# Talking to a Double Arginine: A Designed Binder, One Mutant at a Time

Let's begin with an arginine. It sits on a helix of our target, right after a second arginine, and it offers a binder both positive charge and a long side chain to lie against. The protein is an Xre/MbcA/ParS-like toxin-binding domain-containing antitoxin from Photobacterium.

Target sequence: MNTEIVIATTLLRRWGIKASEIEQVLAKDDHQLDERINIIVKIHKLVYKKLGNSKAIKAFMAEPNHEAKWNGRQPRLMIASGSIDDLRDVLSFVEPK

Our arginine is Arg14, and its neighbor is Arg13. Close by is a greasy patch of Val6, Ile7, Leu11 and Val41, with polar His44 and Tyr48 beside it. The binder is a small protein of three helices.

Starting binder: SLETGEIAKILEDMSDEEFEKFLEEVFKKAKELLGTPENKPFLSAEGEKLLFNALEEIYEKKQ

Structure prediction before any mutation:
């Protein structure tokens, strides 16, 4: 198993995403796999920098967001949706500008 | 591989605090060796080897 996939899987699991959803998000045959992993890692870095602890990160991942594009979905549900655009939207939300 | 399976167990057994510290170390080393780790930490065989070596160092410190 590729080490970066193991790290990304661990991040997703700690955010409360189910194993079956993780397998879909990190499908090895997906040509966007590298981009997905990079975005997942960057989301972690930015959220960790802002929040500083794992309990706060997990709370953020589970907090419904009522912005129009999110339609009440939690960040972890956006990340697990399988849509690269949803994943990019979470990254955009946590980026400083 | 056998080493990859051990890595998965090590990461799974870490506390949240240990895991965050591990990631900070990995990303700092990746930045030192690859120049721009924040955007593309997992792009190459070199990146994979870097991540594996960082995990080994952390594992050795826990021994």
């Amino acid at each position: 198993m590729n080490t970066e996939i193991v790290i990304a899987t661990t991040l997703l699991r700690r955010w409360g995403i189910k194993a079956s959803e993780i397998e879909q998000v990190l499908a090895k045959d997906d040509h966007q796999l590298d981009e997905r992993i990079n975005i997942i890692v960057k989301i972690h870095k930015l959220v960790y920098k802002k929040l500083g602890n794992s309990k706060a990160i997990k709370a953020f991942m589970a907090e419904p967001n009522h912005e129009a594009k999110w339609n009440g979905r939690q960040p972890r549900l956006m990340i697990a949706s399988g849509s690269i655009d949803d994943l990019r939207d979470v990254l955009s939300f946590v980026e400083p500008k | 591989s056998l080493e990859t399976g051990e890595i998965a167990k090590i990461l799974e057994d870490m506390s949240d605090e240990e895991f965050e510290k591990f990631l900070e170390e990995v990303f700092k080393k990746a930045k030192e060796l690859l120049g721009t780790p924040e955007n593309k930490p997992f792009l190459s065989a070199e990146g994979e080897k870097l991540l594996f070596n960082a995990l080994e160092e952390i594992y050795e410190k826990k021994q």

In the starting model, binder Asp16 forms a salt bridge with Arg14, and binder Phe19 packs against it. Binder Leu11, Leu23 and Leu51 cover the greasy patch. Please keep one caution in mind: every structure and every binding effect here is computed, plausible perhaps, but never measured. Each mutant is built on the current lead and compared with it.

## 1. Mutant at positions 4, 27 and 43

Once the Thr4 to Glu, Phe27 to Tyr and Leu43 to Ala variant is adopted, the binder is predicted to bind the target more tightly. On helix 1, Thr4 touches target Met1, while Glu4 rests on Val6 instead. On helix 2, Phe27 packs on Val41 and Lys45; Tyr27 keeps both and adds His44, with a hydrogen bond. In the loop before helix 3, Leu43 makes only slight contact, whereas Ala43 sits against Glu4, Asp34 and Ile37. The tyrosine's hydroxyl probably helps, but the three arrive together and share the credit. This is the new lead.

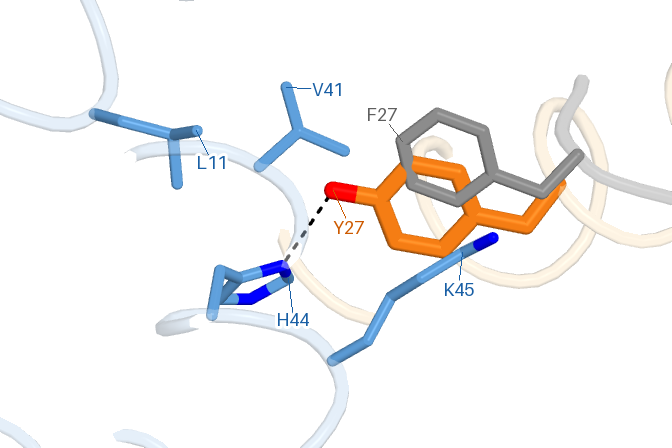
Close-up of Phe27 to Tyr with target residues Leu11, Val41, His44 and Lys45; the old side chain is gray, the new one orange and the target blue. Here and below, any dashes link polar atoms that lie close in one sampled model; the description keeps to bonds found in a majority of the models.

## 2. Mutant at positions 7, 15 and 55

The combined Ile7 to Thr, Ser15 to Ala and Leu55 to Ala change is predicted to hurt binding. In the current lead, Ile7 on helix 1 packs on target Val6, Ser15 bonds to Arg14 through its backbone, and Leu55 on helix 3 lies at the fringe near Thr3. The model gives no reliable placement for the mutant, so its new contacts can't be read. Threonine is more polar than isoleucine, which may suit Val6 poorly, though no single substitution can be blamed. The lead stays.

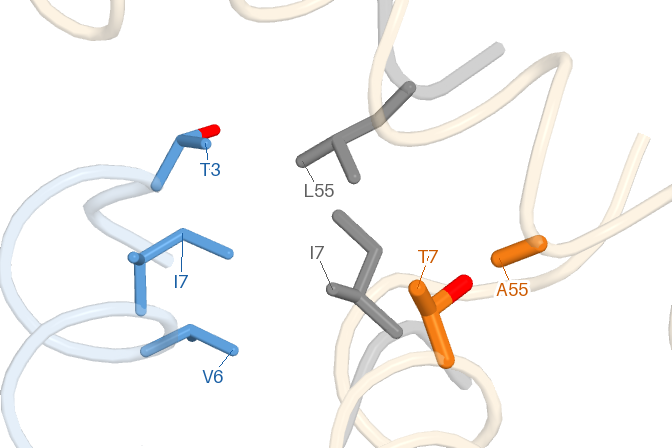
Close-up of Ile7 to Thr and Leu55 to Ala, with target residues Thr3, Val6 and Ile7.

## 3. Mutant at positions 19 and 51

Here is the entry for the Phe19 to Tyr, Leu51 to Ile variant. Predicted verdict: impaired binder. Phe19, on helix 2, packs on target Thr10, Leu11 and Arg14. Tyr19 keeps all three and even gains a hydrogen bond to the backbone of Ile7. On helix 3, Leu51 covers Thr3, Glu4 and Ile7, while Ile51 loses Glu4. That small loss may matter, but the contacts don't really settle the result, and the pair can't be separated. The lead is unchanged.

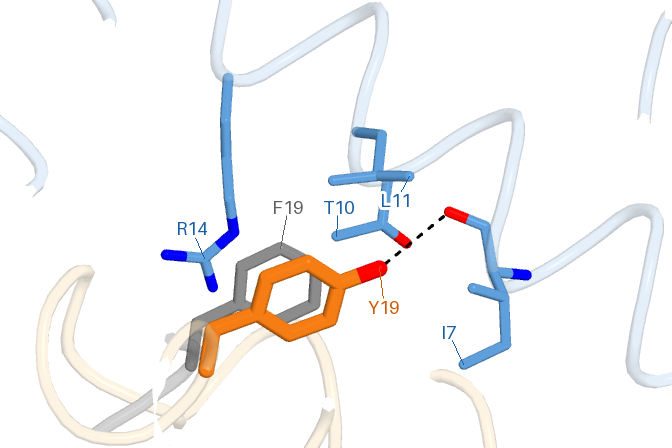
Close-up of Phe19 to Tyr with target residues Ile7, Thr10, Leu11 and Arg14.

## 4. Mutant at positions 14, 24, 41 and 43

The binder bearing Met14 to Glu, Glu24 to Met, Pro41 to His and Ala43 to Tyr is predicted to underperform the current lead by a wide margin. Beforehand, Met14 bonds to Arg14 through its backbone, Glu24 and Pro41 sit at the margins near Tyr48 and Asn38, and small Ala43 nestles against Glu4, Asp34 and Ile37. Afterward the pose can't be trusted. One plausible factor is size: tyrosine is far bulkier than alanine. With four substitutions at once, that remains a guess. We keep the lead.

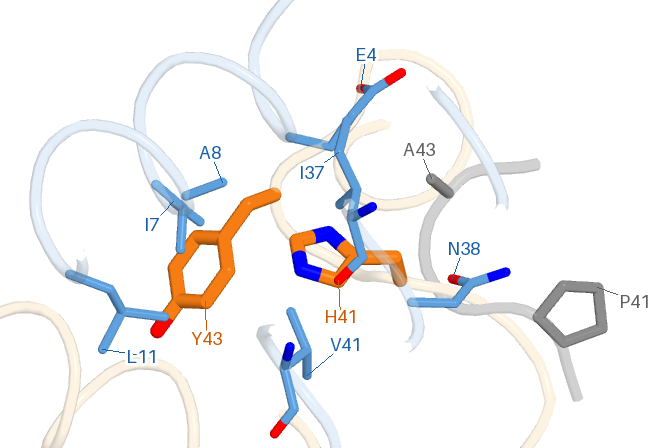
Close-up of Ala43 to Tyr and Pro41 to His, the variant laid onto the earlier design's pose, with target residues including Glu4, Ile7, Ile37, Asn38 and Val41.

## 5. Mutant at position 51

Bearing the Leu51 to Gln substitution, the binder is predicted to bind the target less strongly. This one stands alone, so the effect belongs to it. Gln51 still touches Thr3, Glu4 and Ile7, and it gains a hydrogen bond to the backbone of Glu4. Elsewhere, Asp16 loses its salt bridge with Lys58 and Tyr27 its hydrogen bond to His44. The likely reason is polarity: an amide is a poorer partner for Ile7 than a greasy leucine. Leu51 stays in the lead.

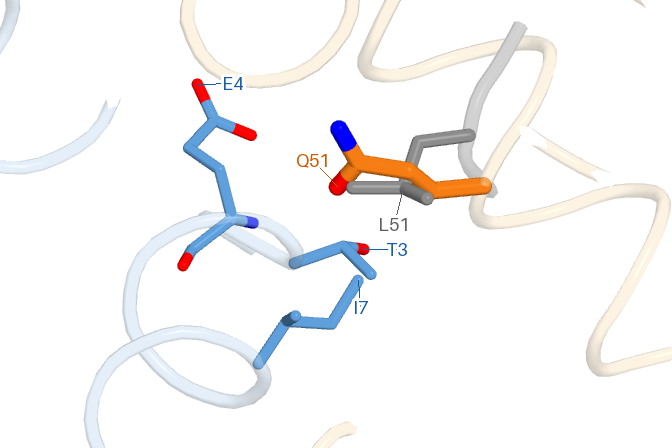
Close-up of Leu51 to Gln with target residues Thr3, Glu4 and Ile7.

## 6. Mutant at positions 11 and 42

Once the Leu11 to Glu and Phe42 to Leu variant is adopted, the binder is predicted to bind the target much more loosely. Binder Leu11, on helix 1, lies on target Val6, Ile7 and Thr10, and its backbone bonds to Arg14. Phe42, in the loop, packs on Val41 and bonds to Asn38 through its backbone. The mutant's own pose is too uncertain to interpret. A charged glutamate among Val6 and Ile7 is probably costly, although the lost aromatic ring may contribute. The lead stands.

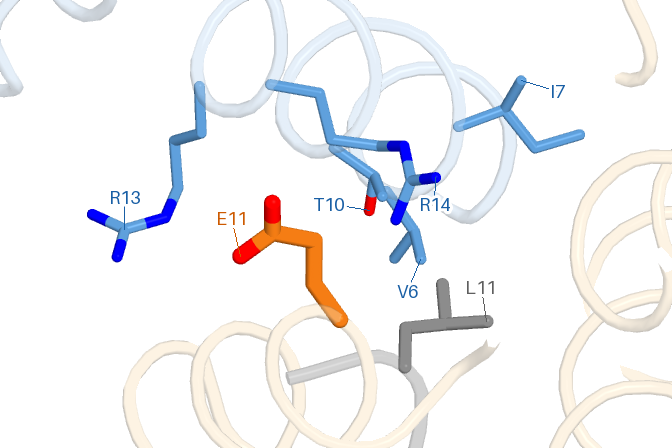
Close-up of Leu11 to Glu with target residues Val6, Ile7, Thr10, Arg13 and Arg14.

## 7. Mutant at positions 23 and 52

The paired Leu23 to Met and Phe52 to Asn change is predicted to help binding. On helix 2, Met23 keeps Leu23's contacts with target Ile7 and His44 but gives up Leu11. On helix 3, Phe52 packs on Met1, while Asn52 hydrogen-bonds to Thr3. Around them, Glu24 gains a hydrogen bond to Tyr48, and Tyr27 gains one to the backbone of Val41. Polar asparagine plausibly suits polar Thr3, but the credit is shared. Both substitutions enter the new lead.

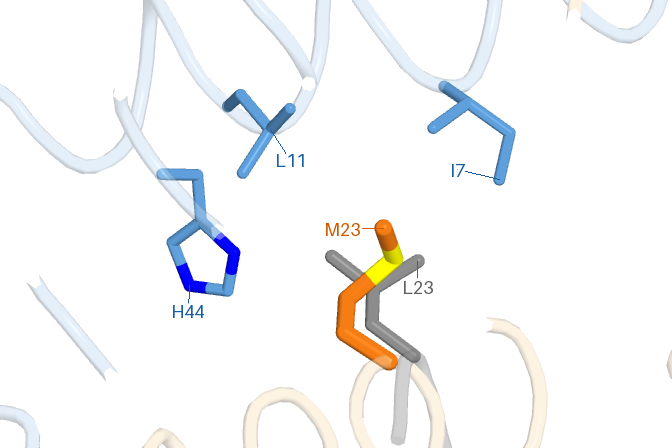
Close-up of Leu23 to Met with target residues Ile7, Leu11 and His44.

## 8. Mutant at position 25

Here is the entry for the Glu25 to Asp variant. Predicted verdict: equivalent binder. Residue 25 is on helix 2 and has no lasting contact with the target, either as glutamate or as aspartate. The charge is the same and only the length differs, so a flat result is unsurprising. The lead carries on with Glu25.

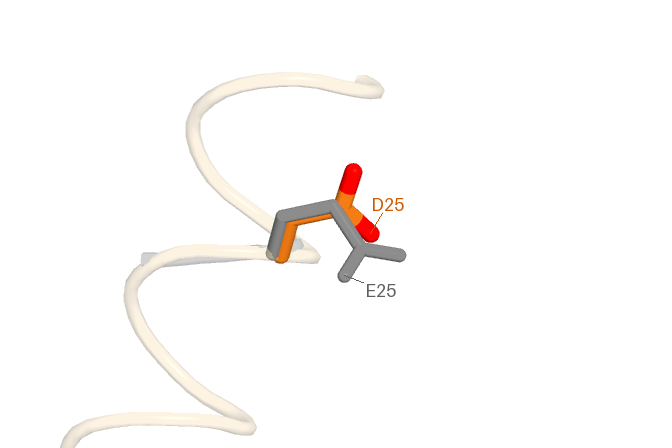
Close-up of Glu25 to Asp, with no target residue near enough to be drawn.

## 9. Mutant at positions 42, 47 and 48

The binder bearing Phe42 to Tyr, Gly47 to Asn and Glu48 to Thr is predicted to underperform the current lead. Phe42 packs on Val41; Tyr42 has no steady contact. Gly47 goes from a marginal touch on Glu4 to nothing. Glu48, at the start of helix 3, packs on Met1 and Thr3 and hydrogen-bonds to Thr3, both side chain and backbone. Thr48 retains only packing on Glu4. The shorter side chain probably can't replace those bonds, but the three changes are entangled. The lead remains.

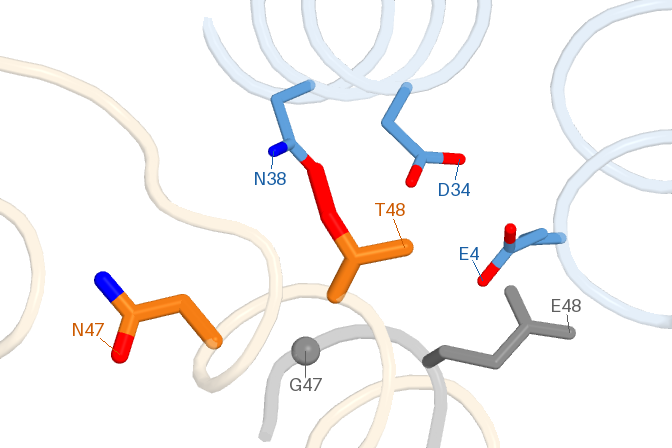
Close-up of Glu48 to Thr and Gly47 to Asn, the old binder laid onto the new pose, with target residues Glu4, Asp34 and Asn38.

## 10. Mutant at positions 7 and 11

Bearing the Ile7 to Val and Leu11 to Gly substitutions, the binder is predicted to bind the target far less strongly. In the lead, binder Ile7 packs on Thr3 and Val6, and binder Leu11 on Val6, Ile7 and Thr10. The model doesn't settle on a dependable pose for the mutant. Valine is only slightly smaller than isoleucine, whereas glycine has no side chain to offer the greasy patch, so position 11 is the likelier weak point. The pair alone can't prove it. Neither substitution is kept.

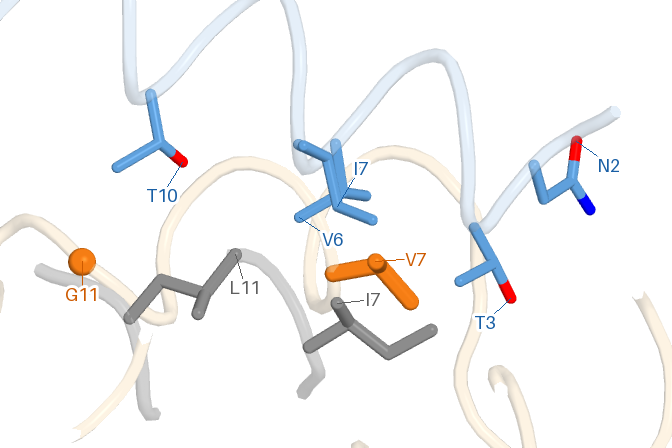
Close-up of Leu11 to Gly and Ile7 to Val, with target residues Asn2, Thr3, Val6, Ile7 and Thr10.

## 11. Mutant at positions 12, 39, 59 and 62

Once the Glu12 to Asp, Asn39 to Gly, Tyr59 to Lys and Lys62 to Arg variant is adopted, the binder is predicted to bind the target more tightly. On helix 1, Asp12 preserves the negative charge and the salt bridge with Arg13. Asn39, in the loop, gives up its packing on Lys42. Positions 59 and 62, late in helix 3, have no steady contact before or after. Ser15 regains a backbone bond to Arg14, yet Glu48 loses its hydrogen bonds to Thr3. The contacts don't explain the gain. All four join the lead.

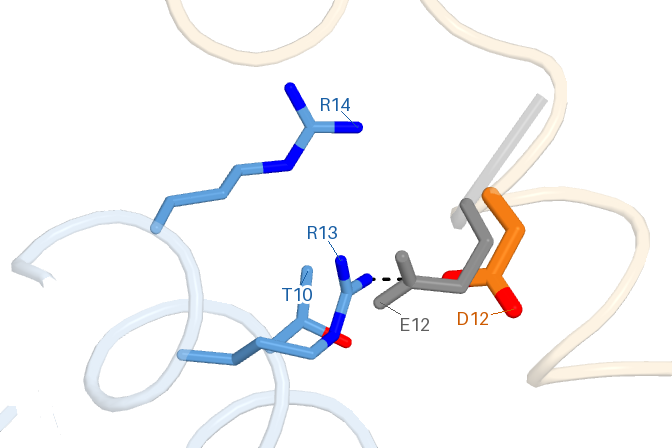
Close-up of Glu12 to Asp with target residues Thr10, Arg13 and Arg14.

## 12. Mutant at positions 41 and 51

The joint Pro41 to Ala and Leu51 to Gln change is predicted to hurt binding badly. Pro41 has only a faint contact with Asn38, and Ala41 has none. Gln51 keeps Thr3 and Ile7 but loses Glu4. Farther off, Asp16 loses its salt bridge with Lys58, and Tyr27 its hydrogen bond to His44. Polar glutamine against Ile7 is again a reasonable suspect, with alanine's share unknown. The lead holds.

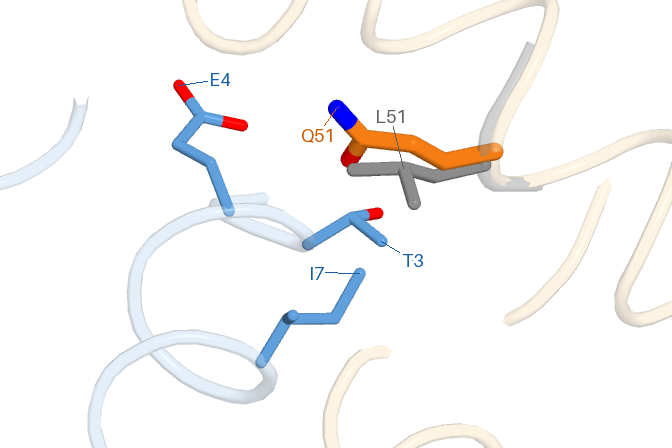
Close-up of Leu51 to Gln with target residues Thr3, Glu4 and Ile7.

## 13. Mutant at positions 19, 22, 37 and 42

Here is the entry for the Phe19 to Leu, Phe22 to Ile, Pro37 to Val, Phe42 to Leu variant. Predicted verdict: severely impaired binder. In the lead, Phe19 packs on Thr10, Leu11 and Arg14, and Phe42 on Val41. Phe22 and Pro37 are peripheral, near Ile7 and Lys45. No convincing pose emerges for the mutant. Three aromatic rings vanish together, which plausibly costs contact area, but we can't say which matters most. The lead is retained.

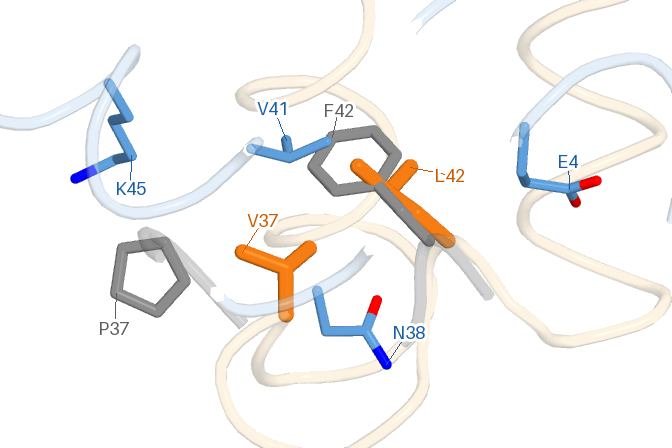
Close-up of Phe42 to Leu and Pro37 to Val, with target residues Glu4, Asn38, Val41 and Lys45.

## 14. Mutant at positions 16 and 19

The binder bearing Asp16 to Asn and Phe19 to Leu is predicted to underperform the current lead by a large margin. Asp16, at the start of helix 2, has salt bridges with Arg14 and Lys58. Asn16 keeps a hydrogen bond to Arg14 and its packing on Ser54, but it has no charge to offer. Leu19 holds on to Arg14 and loses Thr10 and Leu11. Glu48 regains bonds to Thr3, evidently without rescuing the prediction. Lost charge and lost ring are both plausible causes. The lead is untouched.

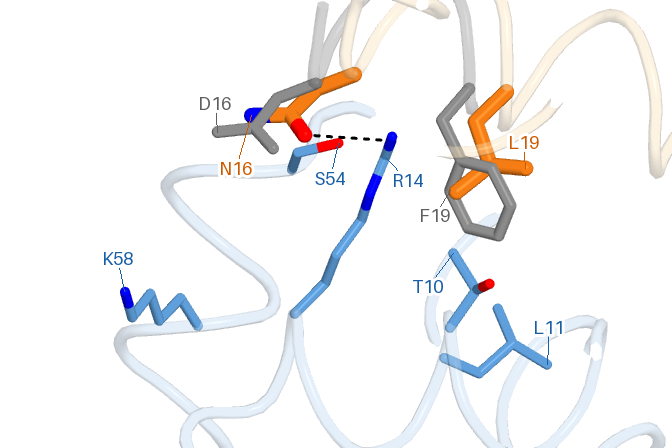
Close-up of Asp16 to Asn and Phe19 to Leu, with target residues Thr10, Leu11, Arg14, Ser54 and Lys58.

## 15. Mutant at positions 4, 24, 27 and 41

Bearing the Glu4 to Thr, Glu24 to Gln, Tyr27 to Phe and Pro41 to Asn substitutions, the binder is predicted to bind the target much less strongly. Thr4 trades Val6 for Met1. Gln24 still packs on Tyr48 but loses its hydrogen bond. Phe27 keeps Val41, His44 and Lys45, yet loses its bonds to His44 and to the backbone of Val41. Asn41 is as marginal as Pro41. The missing hydroxyl at position 27 probably hurts, though four changes share the blame. We return to the lead.

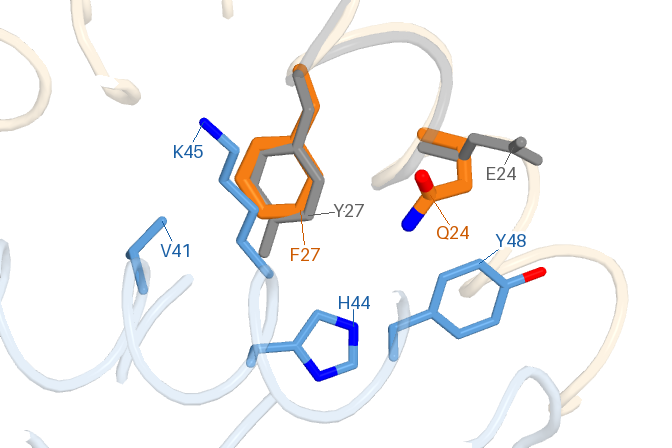
Close-up of Tyr27 to Phe and Glu24 to Gln, with target residues Val41, His44, Lys45 and Tyr48.

## 16. Mutant at position 33

Once the Leu33 to Glu variant is adopted, the binder is predicted to bind the target more tightly. This is a single substitution, so the gain is its own. Yet residue 33, toward the end of helix 2, has no steady target contact in either form. The one new feature is elsewhere: Glu48 hydrogen-bonds to the backbone of Met1. How position 33 would cause that, the contacts don't say. Glu33 enters the lead.

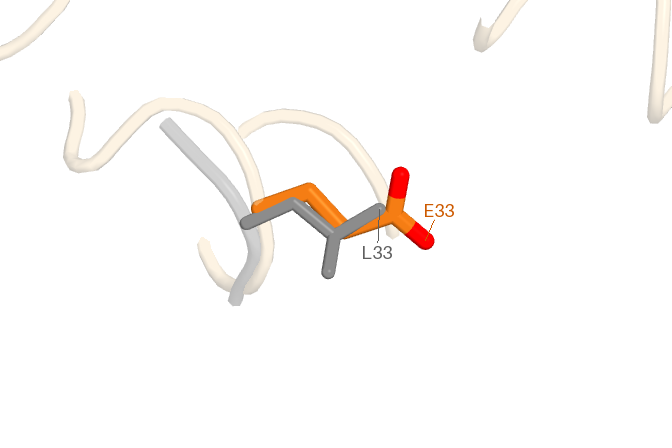
Close-up of Leu33 to Glu, with no target residue near enough to be drawn.

## 17. Mutant at positions 7 and 24

The combined Ile7 to Val and Glu24 to Gln change is predicted to help binding. Val7 keeps Ile7's packing on Thr3 and Val6, as a similar greasy side chain should. Gln24 loses the hydrogen bond to Tyr48 but still packs on it. Elsewhere, Phe42 now reaches Ile37, and Glu48 bonds to the backbone of Asn2. Those additions may contribute, but neither substitution can claim the result. Both are adopted.

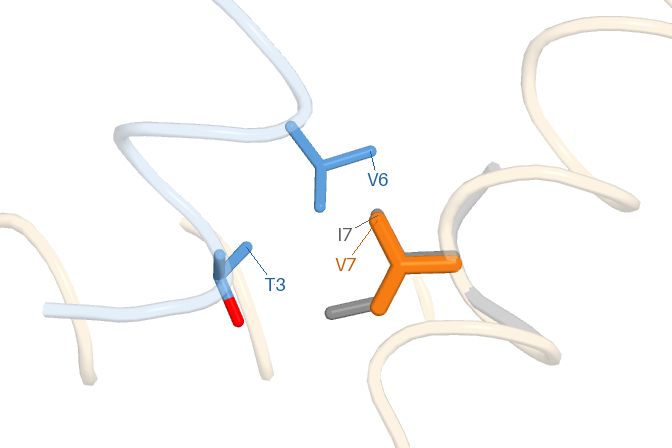
Close-up of Ile7 to Val with target residues Thr3 and Val6.

## The overall best, and what this target wants

The last mutant is the best of the series, and it is predicted to bind far more strongly than the starting design.

Final binder: SLEEGEVAKILDDMSDEEFEKFMQEVYKKAKEELGTPEGKPFASAEGEKLLNNALEEIKEKRQ

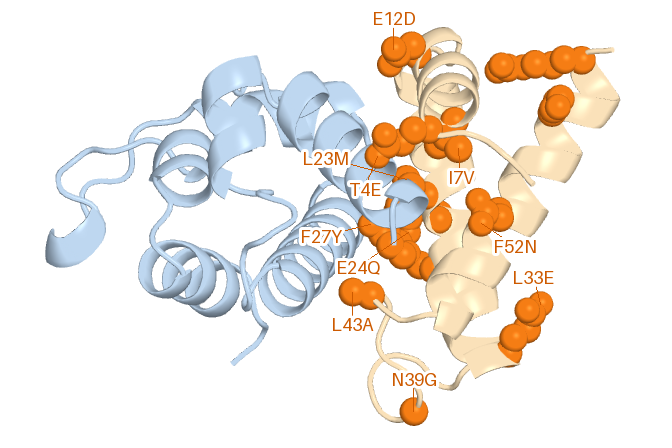
The whole final complex, with the target in pale blue, the binder in pale orange, and the side chains that differ from the start as orange spheres.

What do the predictions favor? First, greasy side chains over the target's Val6 and Ile7. At binder position 51, leucine is the choice: glutamine alone weakens the prediction, and isoleucine fares no better in company. Position 11 also seems to want leucine, since glutamate and glycine both appear in heavily weakened mutants. Position 7 accepts valine, while threonine appears only in a weaker one.

Second, negative charge toward the arginines. Aspartate at 12 and 16 faces Arg13 and Arg14, and Asp16 also reaches Lys58. Neutral asparagine at 16 looks risky, though it was tried only alongside a change at 19.

Third, aromatic rings in the right places: phenylalanine at 19 and 42, and tyrosine at 27, where the hydroxyl can meet His44. Replacements at 19 and 42 always coincide with weaker predictions, but never on their own. Glutamate at 48 appears useful for bonding to the target's first few residues, and a small alanine at 43 seems to fit better than tyrosine.

So avoid polar or missing side chains against the greasy patch, lost charge opposite Arg14, and bulk at position 43. And stay humble about positions that touch nothing: 25 hardly matters in the model, while 33 does, for reasons the contacts leave open.